How does a small protein hold on to a surface where greasy side chains lie among charges of both signs? That was the problem posed by a largely helical face of RelE, a bacterial addiction module toxin. The binder was a nanobody, numbered here sequentially along its chain rather than by an antibody scheme. Every structure and outcome that follows came from computation, and none was checked at the bench.

The target: MSPRLFKTKRFSMQVGKAWIDDDELREAFTEMLNGQGDNLGGGVWKKRLNANRHRSIVLAKGGHYWIYQFLYAKKDQSNISPRQLADLRKLAKTYGGLTEMEIQRLLDMKEFVEIPHE

The starting nanobody: QVQLVESGGGLVQAGDSLTLSCAASGRTKSIKTTGWFRQHPGKEREFVASIWSVLTIKYYADSVKGRFTISRDDVKNMVYLQMNSLKPEDTAVYYCAAAEYRADLSDPDEYDYWGQGTQVTVSS

Co-folded model of the target and the binder:
């Protein structure tokens, strides 16, 4: 089953303010699938962006769903805190339990935005 | 702007049940997550439970899981915390909090609005 890539409403606002487009997000995701990301366990992944090297993205993976969660700059925080990581792992578990109908509902409500990638 | 008002606190015996209520008013359609936190004497606020309104997904702190239940009534703009099998360790001021988009589950800094708190005291 092919992976599906999404961004949350909050993440969409963050990348919009930073002028980071879906092409850069798609590139980072592809590189992550090819082993160029940090797997923090429990479905949580982190990677530094290529064209925005002072910034990192964080994803939660549940099943075949990959969801961009937040964007941070090194000047604002040095790394993901233990509390953040624990919460992100809970989110990843939740995402792995979502049905296709629930995903469609999130898309219809614009809480998720799908990033086509193939 | 959103206002939150807690009610239902009081003094109970260990093993008793109690229901807390959180009434929301104002621009409540902007709320995506409502949570309960508690503060023990001399301690920082700690996460108790949250409910994400979009898919009715609930999260609980390990210390209350199986005993506490969070629920929502969208018609009344109410969120409830049903507390069963209460222990003296549950004694705290309980706070309702709300966020305009999905908040971190345990981080109080991610919540935009807070109630005044209601005291729950569980005697042995």
């Amino acid at each position: 089953m092919s992976p599906r890539l999404f961004k949350t409403k909050r993440f969409s606002m963050q990348v919009g303010k930073a002028w980071i487009d879906d092409d850069e997000l798609r590139e980072a995701f592809t590189e992550m699938l090819n082993g160029q990301g940090d797997n923090l366990g429990g479905g949580v992944w982190k990677k530094r962006l290529n064209a925005n090297r002072h910034r990192s993205i964080v994803l939660a993976k549940g099943g075949h769903y990959w969801i961009y969660q937040f964007l941070y700059a090194k000047k604002d925080q040095s790394n993901i805190s233990p509390r953040q990581l624990a919460d992100l792992r809970k989110l990843a578990k939740t995402y792995g339990g979502l049905t296709e109908m629930e995903i469609q509902r999130l898309l219809d409500m614009k809480e998720f935005v799908e990033i086509p990638h193939e | 702007q959103v206002q939150l008002v807690e009610s239902g606190g009081g003094l109970v015996q260990a093993g008793d049940s109690l229901t807390l209520s959180c009434a929301a008013s104002g621009r409540t359609k902007s709320i995506k997550t409502t949570g309960w936190f508690r503060q023990h004497p001399g301690k920082e606020r700690e996460f108790v439970a949250s409910i994400w309104s979009v898919l009715t997904i609930k999260y609980y702190a390990d210390s209350v899981k199986g005993r506490f239940t969070i629920s929502r009534d969208d018609v009344k703009n109410m969120v409830y915390l049903q507390m069963n099998s209460l222990k003296p360790e549950d004694t705290a001021v309980y706070y309702c909090a709300a966020a305009e988009y999905r908040a971190d589950l345990s981080d109080p800094d991610e919540y935009d609005y807070w109630g005044q708190g209601t005291q729950v005291t569980v005697s042995s």

At the outset, the binder's CDR2 loop lay against the target's Lys90, Thr94, Glu102, Leu106, Met109 and Glu111. CDR3 reached target residues Arg10, Met13, Arg83, Asp87, Lys90 and Leu91, while CDR1 paired with Glu111. Each variant was compared with the best design so far, the parent sequence. Substitutions always refer to the binder.

## Variant 1

We begin in CDR3, with Asp104→Lys and Glu110→Ile. Asp104 had no stable partner, whereas Glu110 formed a salt bridge with the target's Arg10. Predicted affinity was far lower, and no reliable binding arrangement emerged. Losing the bridge was a plausible cause, although the added lysine could also have contributed.

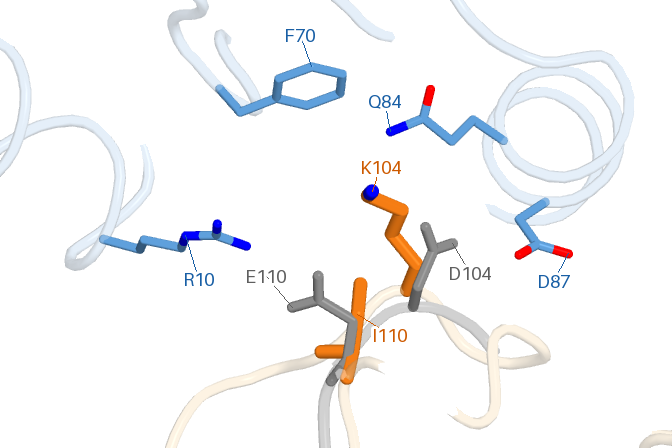
Asp104→Lys and Glu110→Ile near target Arg10, Gln84 and Asp87, with old side chains gray, new ones orange and target residues blue. Throughout, dashed lines are the polar contacts of just the one model drawn; the text follows the consensus of the predictions, so the two can differ.

## Variant 2

Ser106→Gly came with Glu110→Lys. Ser106 had hydrogen-bonded to the target's Asp87 through both backbone and side chain, and Glu110 had paired with its Arg10. This variant scored far below the parent sequence, and its placement was uncertain. Removing a hydroxyl and turning an attraction into a likely repulsion could both have hurt.

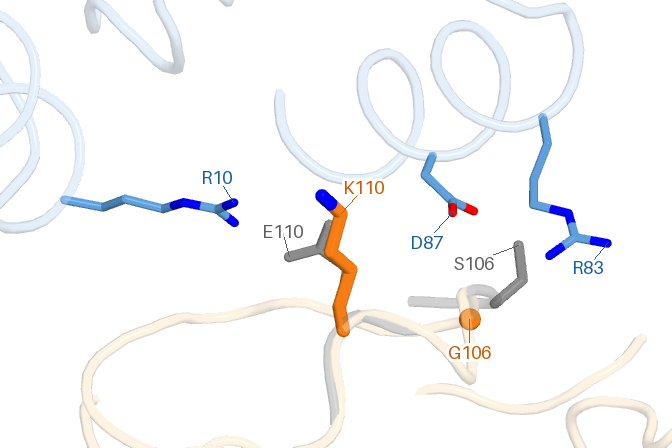
Ser106→Gly and Glu110→Lys, overlaid on the parent complex, with target Arg10, Arg83 and Asp87.

## Variant 3

Next were Leu105→Tyr and Ser106→Gln. The leucine had rested against target Asp87 and Lys90, beside the serine's hydrogen bonds to Asp87. The pair came out far behind in the prediction, with no trustworthy complex. Enlarging both neighbours may have crowded the loop against the helix.

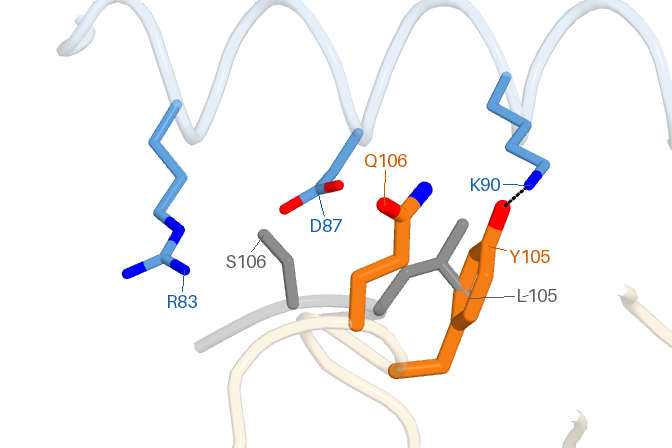
Leu105→Tyr and Ser106→Gln beside target Arg83, Asp87 and Lys90.

## Variant 4

Lys32→Arg in CDR1 accompanied Val54→Ile in CDR2. Lys32 had formed a salt bridge with target Glu111, and Val54 had touched target Met109 and Glu111. Predicted affinity was higher, and this became the parent sequence.

Arg32 kept the bridge, despite lying near the target's positive Lys9. Ile54 stayed on Met109, left Glu111 and gained a backbone hydrogen bond to target Arg105. Both substitutions preserved their chemical character and perhaps refined the fit, but neither could be credited alone.

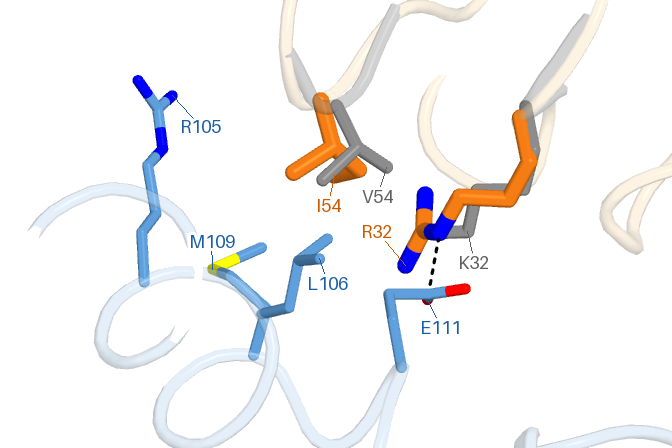
Lys32→Arg and Val54→Ile with target Arg105, Leu106, Met109 and Glu111.

## Variant 5

Ser106→Phe replaced a serine that now touched target Arg83 as well as bonding to Asp87. The variant scored below the parent sequence. Phe106 lay against target Asp87 and Lys90 and made a backbone hydrogen bond to Arg83, but the bonds to Asp87 vanished. So did binder Asp107's salt bridge to Arg83 and Leu105's contact with Lys90. Added packing apparently could not repay those losses.

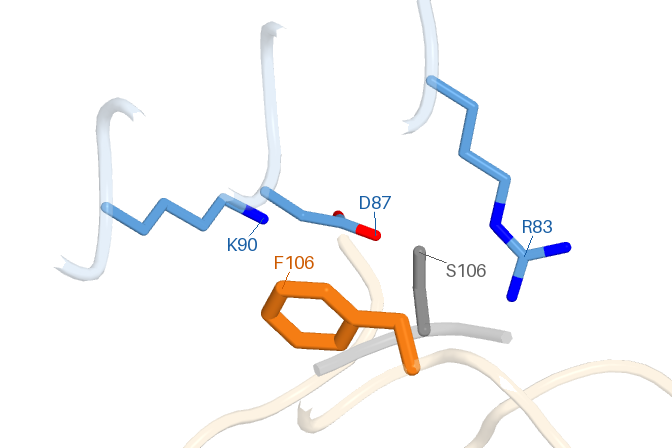
Ser106→Phe among target Arg83, Asp87 and Lys90.

## Variant 6

Tyr101→Trp and Leu105→Glu altered two CDR3 packing residues. Tyr101 had lain against target Lys9 and Met13, and Leu105 against Asp87 and Lys90. The prediction put this variant far behind and could not place it reliably. Glutamate next to the target's Asp87 would invite repulsion, and tryptophan may have been too bulky.

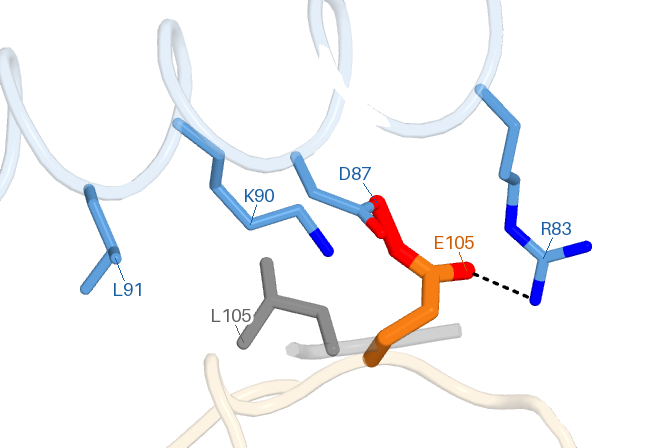
Leu105→Glu with target Arg83, Asp87, Lys90 and Leu91.

## Variant 7

Tyr101→Phe removed just the hydroxyl from the ring that met target Lys9 and Met13. Predicted affinity fell a long way. The nanobody shifted on the target, leaving Phe101 without a lasting contact. The hydroxyl therefore seemed important, though the parent's contacts did not reveal why.

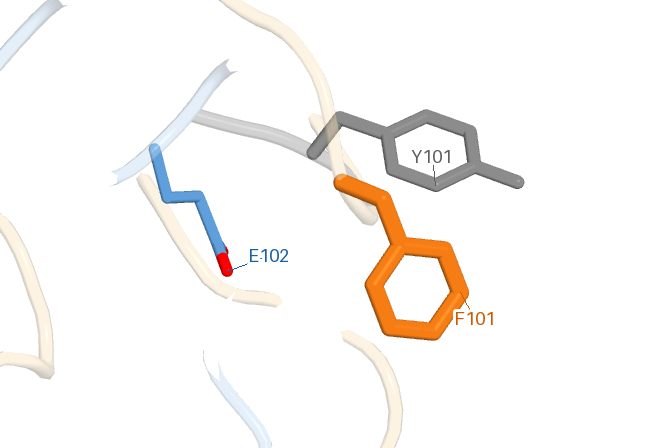
Tyr101→Phe and target Glu102, with the two binders superimposed.

## Variant 8

In CDR2 came Ile57→Phe and Tyr59→Lys. Both old residues had met target Thr94, the isoleucine by packing and the tyrosine by a hydrogen bond, and Tyr59 had also leaned on target Lys90. The variant scored far below its parent, with no dependable structure for the complex. A lysine facing Lys90, or a large ring beside Thr94, might have unseated the loop.

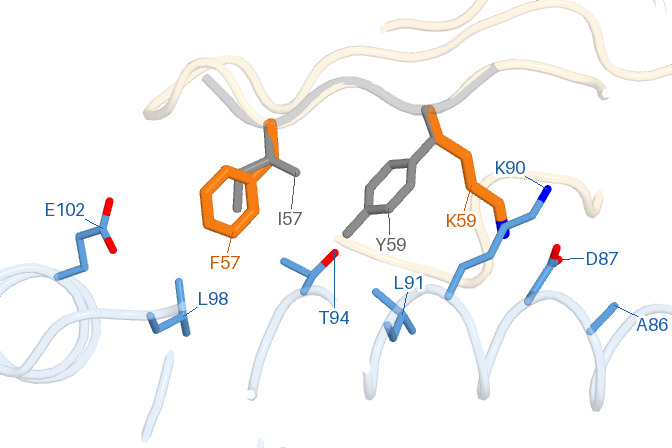
Ile57→Phe and Tyr59→Lys, overlaid on the parent complex, near target Lys90, Leu91 and Thr94.

## Variant 9

Ser106→Gly, now alone, stripped away the side chain that touched target Arg83 and bonded to Asp87. It came out behind in the prediction. Glycine made backbone hydrogen bonds to both residues, but the hydroxyl's bond was gone, and binder Asp107 again lost its salt bridge. With both glycine and phenylalanine falling short, serine appeared to help position its neighbour as well as engaging Asp87.

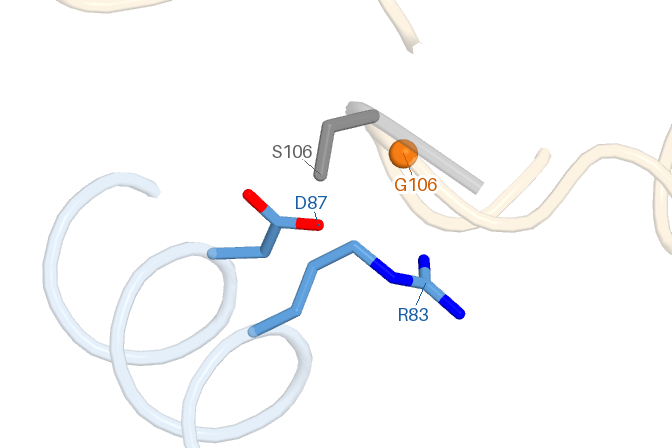
Ser106→Gly beside target Arg83 and Asp87.

## Variant 10

Arg32→Gln was combined with Ser106→Arg. Arg32 had paired with target Glu111 while sitting near Lys9, and Ser106 had engaged target Arg83 and Asp87. Predicted affinity was much lower, and the binding geometry was unresolved. Glutamine could not form the salt bridge, and the new arginine probably brought bulk and positive charge too close to Arg83.

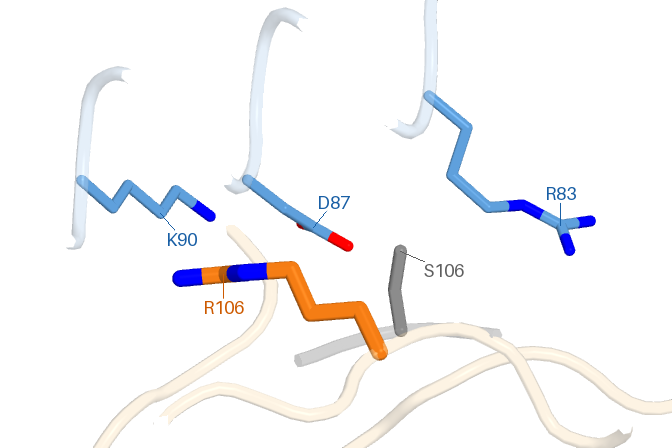
Ser106→Arg, overlaid on the parent complex, with target Arg83, Asp87 and Lys90.

## Variant 11

Leu105→Asn and Asp107→Glu followed. Leu105 had covered parts of target Asp87 and Lys90, and Asp107 had lain against target Arg83 in a salt bridge. Together they scored far below the parent sequence. Glu107 kept both interactions with Arg83, whereas Asn105 only grazed Asp87. That pointed toward lost hydrophobic packing, without clearing the longer acid of blame.

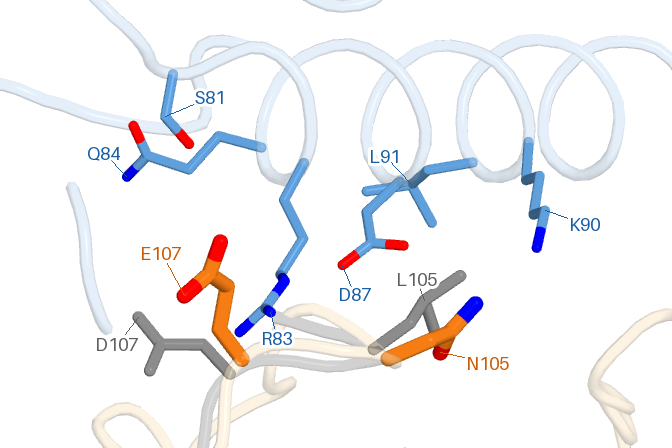
Leu105→Asn and Asp107→Glu near target Arg83, Asp87, Lys90 and Leu91.

## Variant 12

Asp104→Val changed a residue that only brushed the target's Asp87. This variant came out ahead in the prediction and became the parent sequence. Val104 had no steady partner, but binder Leu105 now reached target Leu91, while Ser106 stopped packing against Arg83. Removing an acid from beside another acid may have let the loop settle differently, so the benefit was probably indirect.

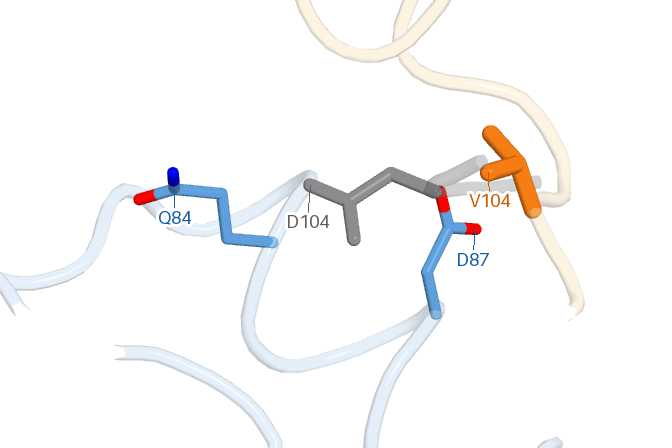
Asp104→Val near target Gln84 and Asp87.

## Variant 13

Tyr101→Gln was paired with Leu105→Arg. By this stage Tyr101 touched target Lys9, Arg10 and Met13, and Leu105 touched Asp87, Lys90 and Leu91. Predicted affinity dropped sharply.

The binder moved, and its Glu110 lost the bridge to Arg10. Gln101 touched and hydrogen-bonded to Arg10 but reached neither Lys9 nor Met13. The binder's new Arg105 lay against the like-charged Lys90, away from Leu91. Polar side chains seemed poor replacements for the lost packing.

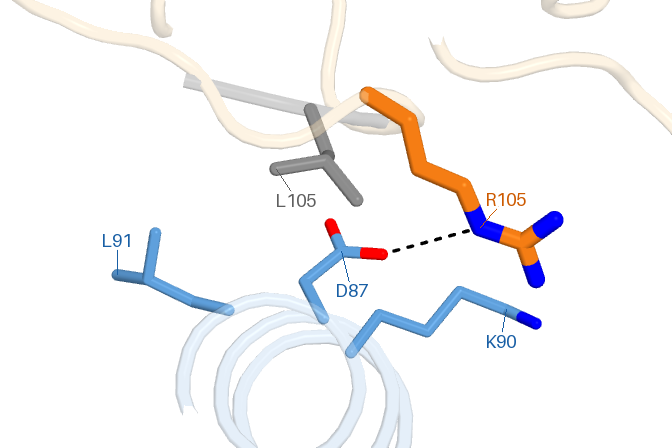
Leu105→Arg with target Asp87, Lys90 and Leu91.

## Variant 14

Tyr59→Arg replaced the CDR2 ring that hydrogen-bonded to target Thr94. The prediction left it far behind the parent sequence. Arginine still bonded to Thr94, but binder Ile57 lost its packing there. Preserving the hydrogen bond was evidently insufficient: the ring may have supported its neighbour, and positive charge near target Lys90 may have been unwelcome, as suspected for lysine earlier.

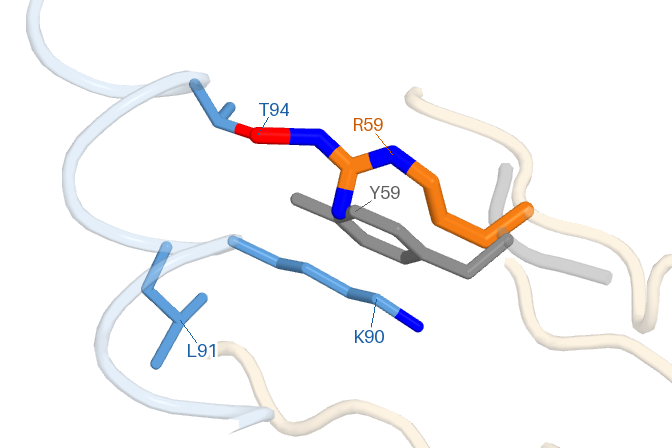
Tyr59→Arg with target Lys90, Leu91 and Thr94.

## Variant 15

Leu55→Asp and Pro108→Asp introduced two acids. Leu55 had nestled against target Glu102 and Leu106, while Pro108 made only glancing contact with target Arg83. The variant scored far below its parent and found no convincing position. An aspartate between an acid and a leucine was a likely mismatch, though losing proline could also have loosened CDR3.

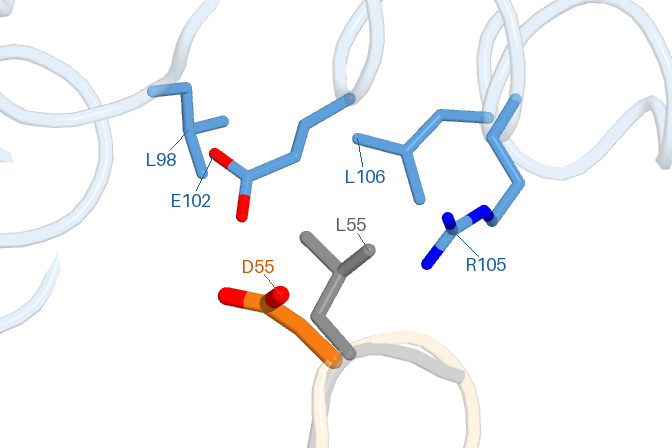
Leu55→Asp, overlaid on the parent complex, with target Leu98, Glu102, Arg105 and Leu106.

## Variant 16

Arg102→Ile came with Leu105→Phe. Arg102 had been lying against the target's similarly charged Arg10, and Leu105 against its Asp87, Lys90 and Leu91. Predicted affinity was higher, making this the new parent sequence.

Ile102 rested on target Glu111 and hydrogen-bonded to it through the backbone. Phe105 retained Asp87 and Leu91, though not Lys90, and binder Leu55 gained contact with target Arg105. Relief of repulsion and a broader hydrophobic face were both plausible explanations, and their shares could not be separated.

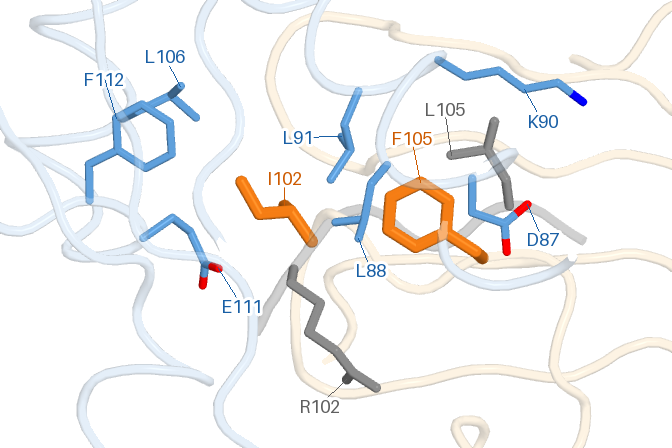
Arg102→Ile and Leu105→Phe near target Asp87, Leu91, Leu106 and Glu111.

## Variant 17

Ile31→Thr and Thr34→Met altered CDR1 residues with no persistent target contacts. Predicted affinity was essentially unchanged, and the parent sequence was retained. Neither new residue engaged the target, although binder Tyr59 picked up contact with target Leu91. These positions presumably lay too far from the interface to matter much.

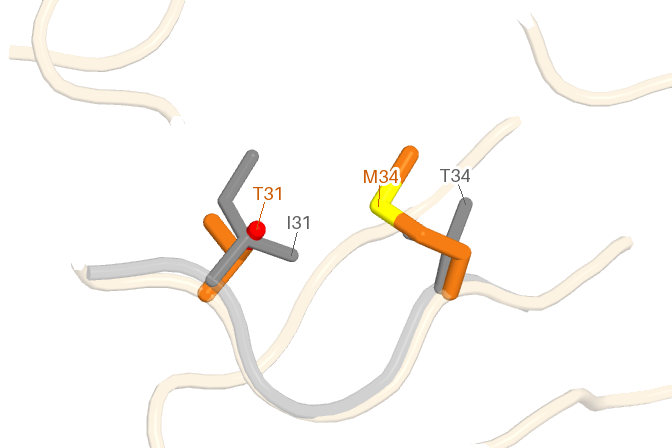
Ile31→Thr and Thr34→Met, with no target residue close enough to be drawn.

## Variant 18

Ile102→Tyr and Phe105→Trp enlarged the residues that met target Glu111 and target Asp87 and Leu91, respectively. The variant came out behind in the prediction.

Tyr102 touched target Leu106 and Glu111 but lost the backbone hydrogen bond, and Trp105 kept only Leu91. Binder Ile54, Tyr101 and Val104 gained contacts, while Leu55 lost target Arg105 and Ala103 lost Leu91. The larger rings seemed to rearrange the interface without improving its fit.

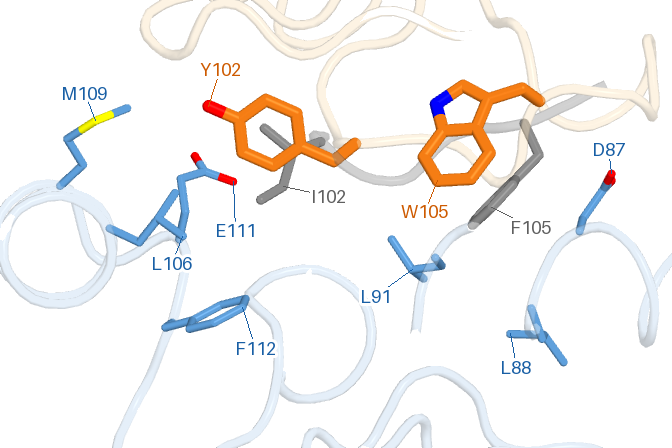
Ile102→Tyr and Phe105→Trp near target Asp87, Leu91, Leu106 and Glu111.

## The resulting design

Variant 16 was the best overall, carrying Lys32→Arg, Val54→Ile, Arg102→Ile, Asp104→Val and Leu105→Phe. Its predicted affinity was far higher than that of the starting nanobody, and its interface was modelled with confidence.

Its sequence: QVQLVESGGGLVQAGDSLTLSCAASGRTKSIRTTGWFRQHPGKEREFVASIWSILTIKYYADSVKGRFTISRDDVKNMVYLQMNSLKPEDTAVYYCAAAEYIAVFSDPDEYDYWGQGTQVTVSS

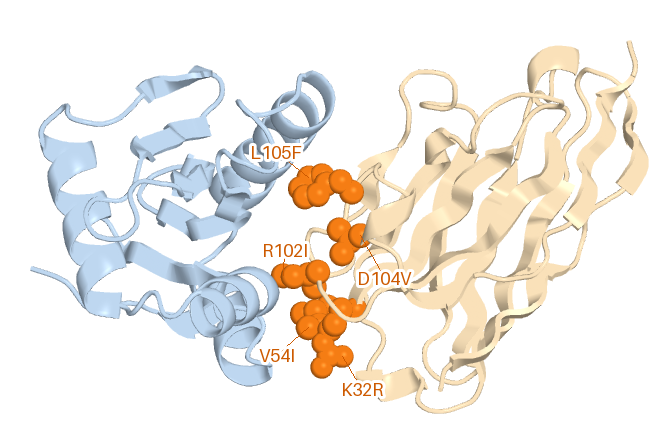
The final complex, with the target pale blue, the binder pale orange and side chains that differ from the start as orange spheres.

So what did this target want? The predictions favored matched charges around a hydrophobic middle. Binder Arg32 paired with target Glu111, Asp107 with Arg83, and Glu110 with Arg10. Between these anchors, they favored phenylalanine at binder position 105 over target Leu91, with uncharged, aliphatic residues at 102 and 104. In CDR2, Ile54 covered target Met109, Leu55 covered Leu106, and Ile57 met Thr94. Much of this evidence came from paired substitutions.

Single substitutions argued for keeping the binder's Tyr59 by target Lys90 and Thr94, Tyr101 by Lys9, Arg10 and Met13, and the small hydroxyl of Ser106 at Asp87. The predictions generally went against like charges facing each other, polar replacements for packing residues, and extra bulk at 106 or at 102 and 105 together. They favored filling the hydrophobic surface while leaving the surrounding hydrogen bonds and salt bridges in place.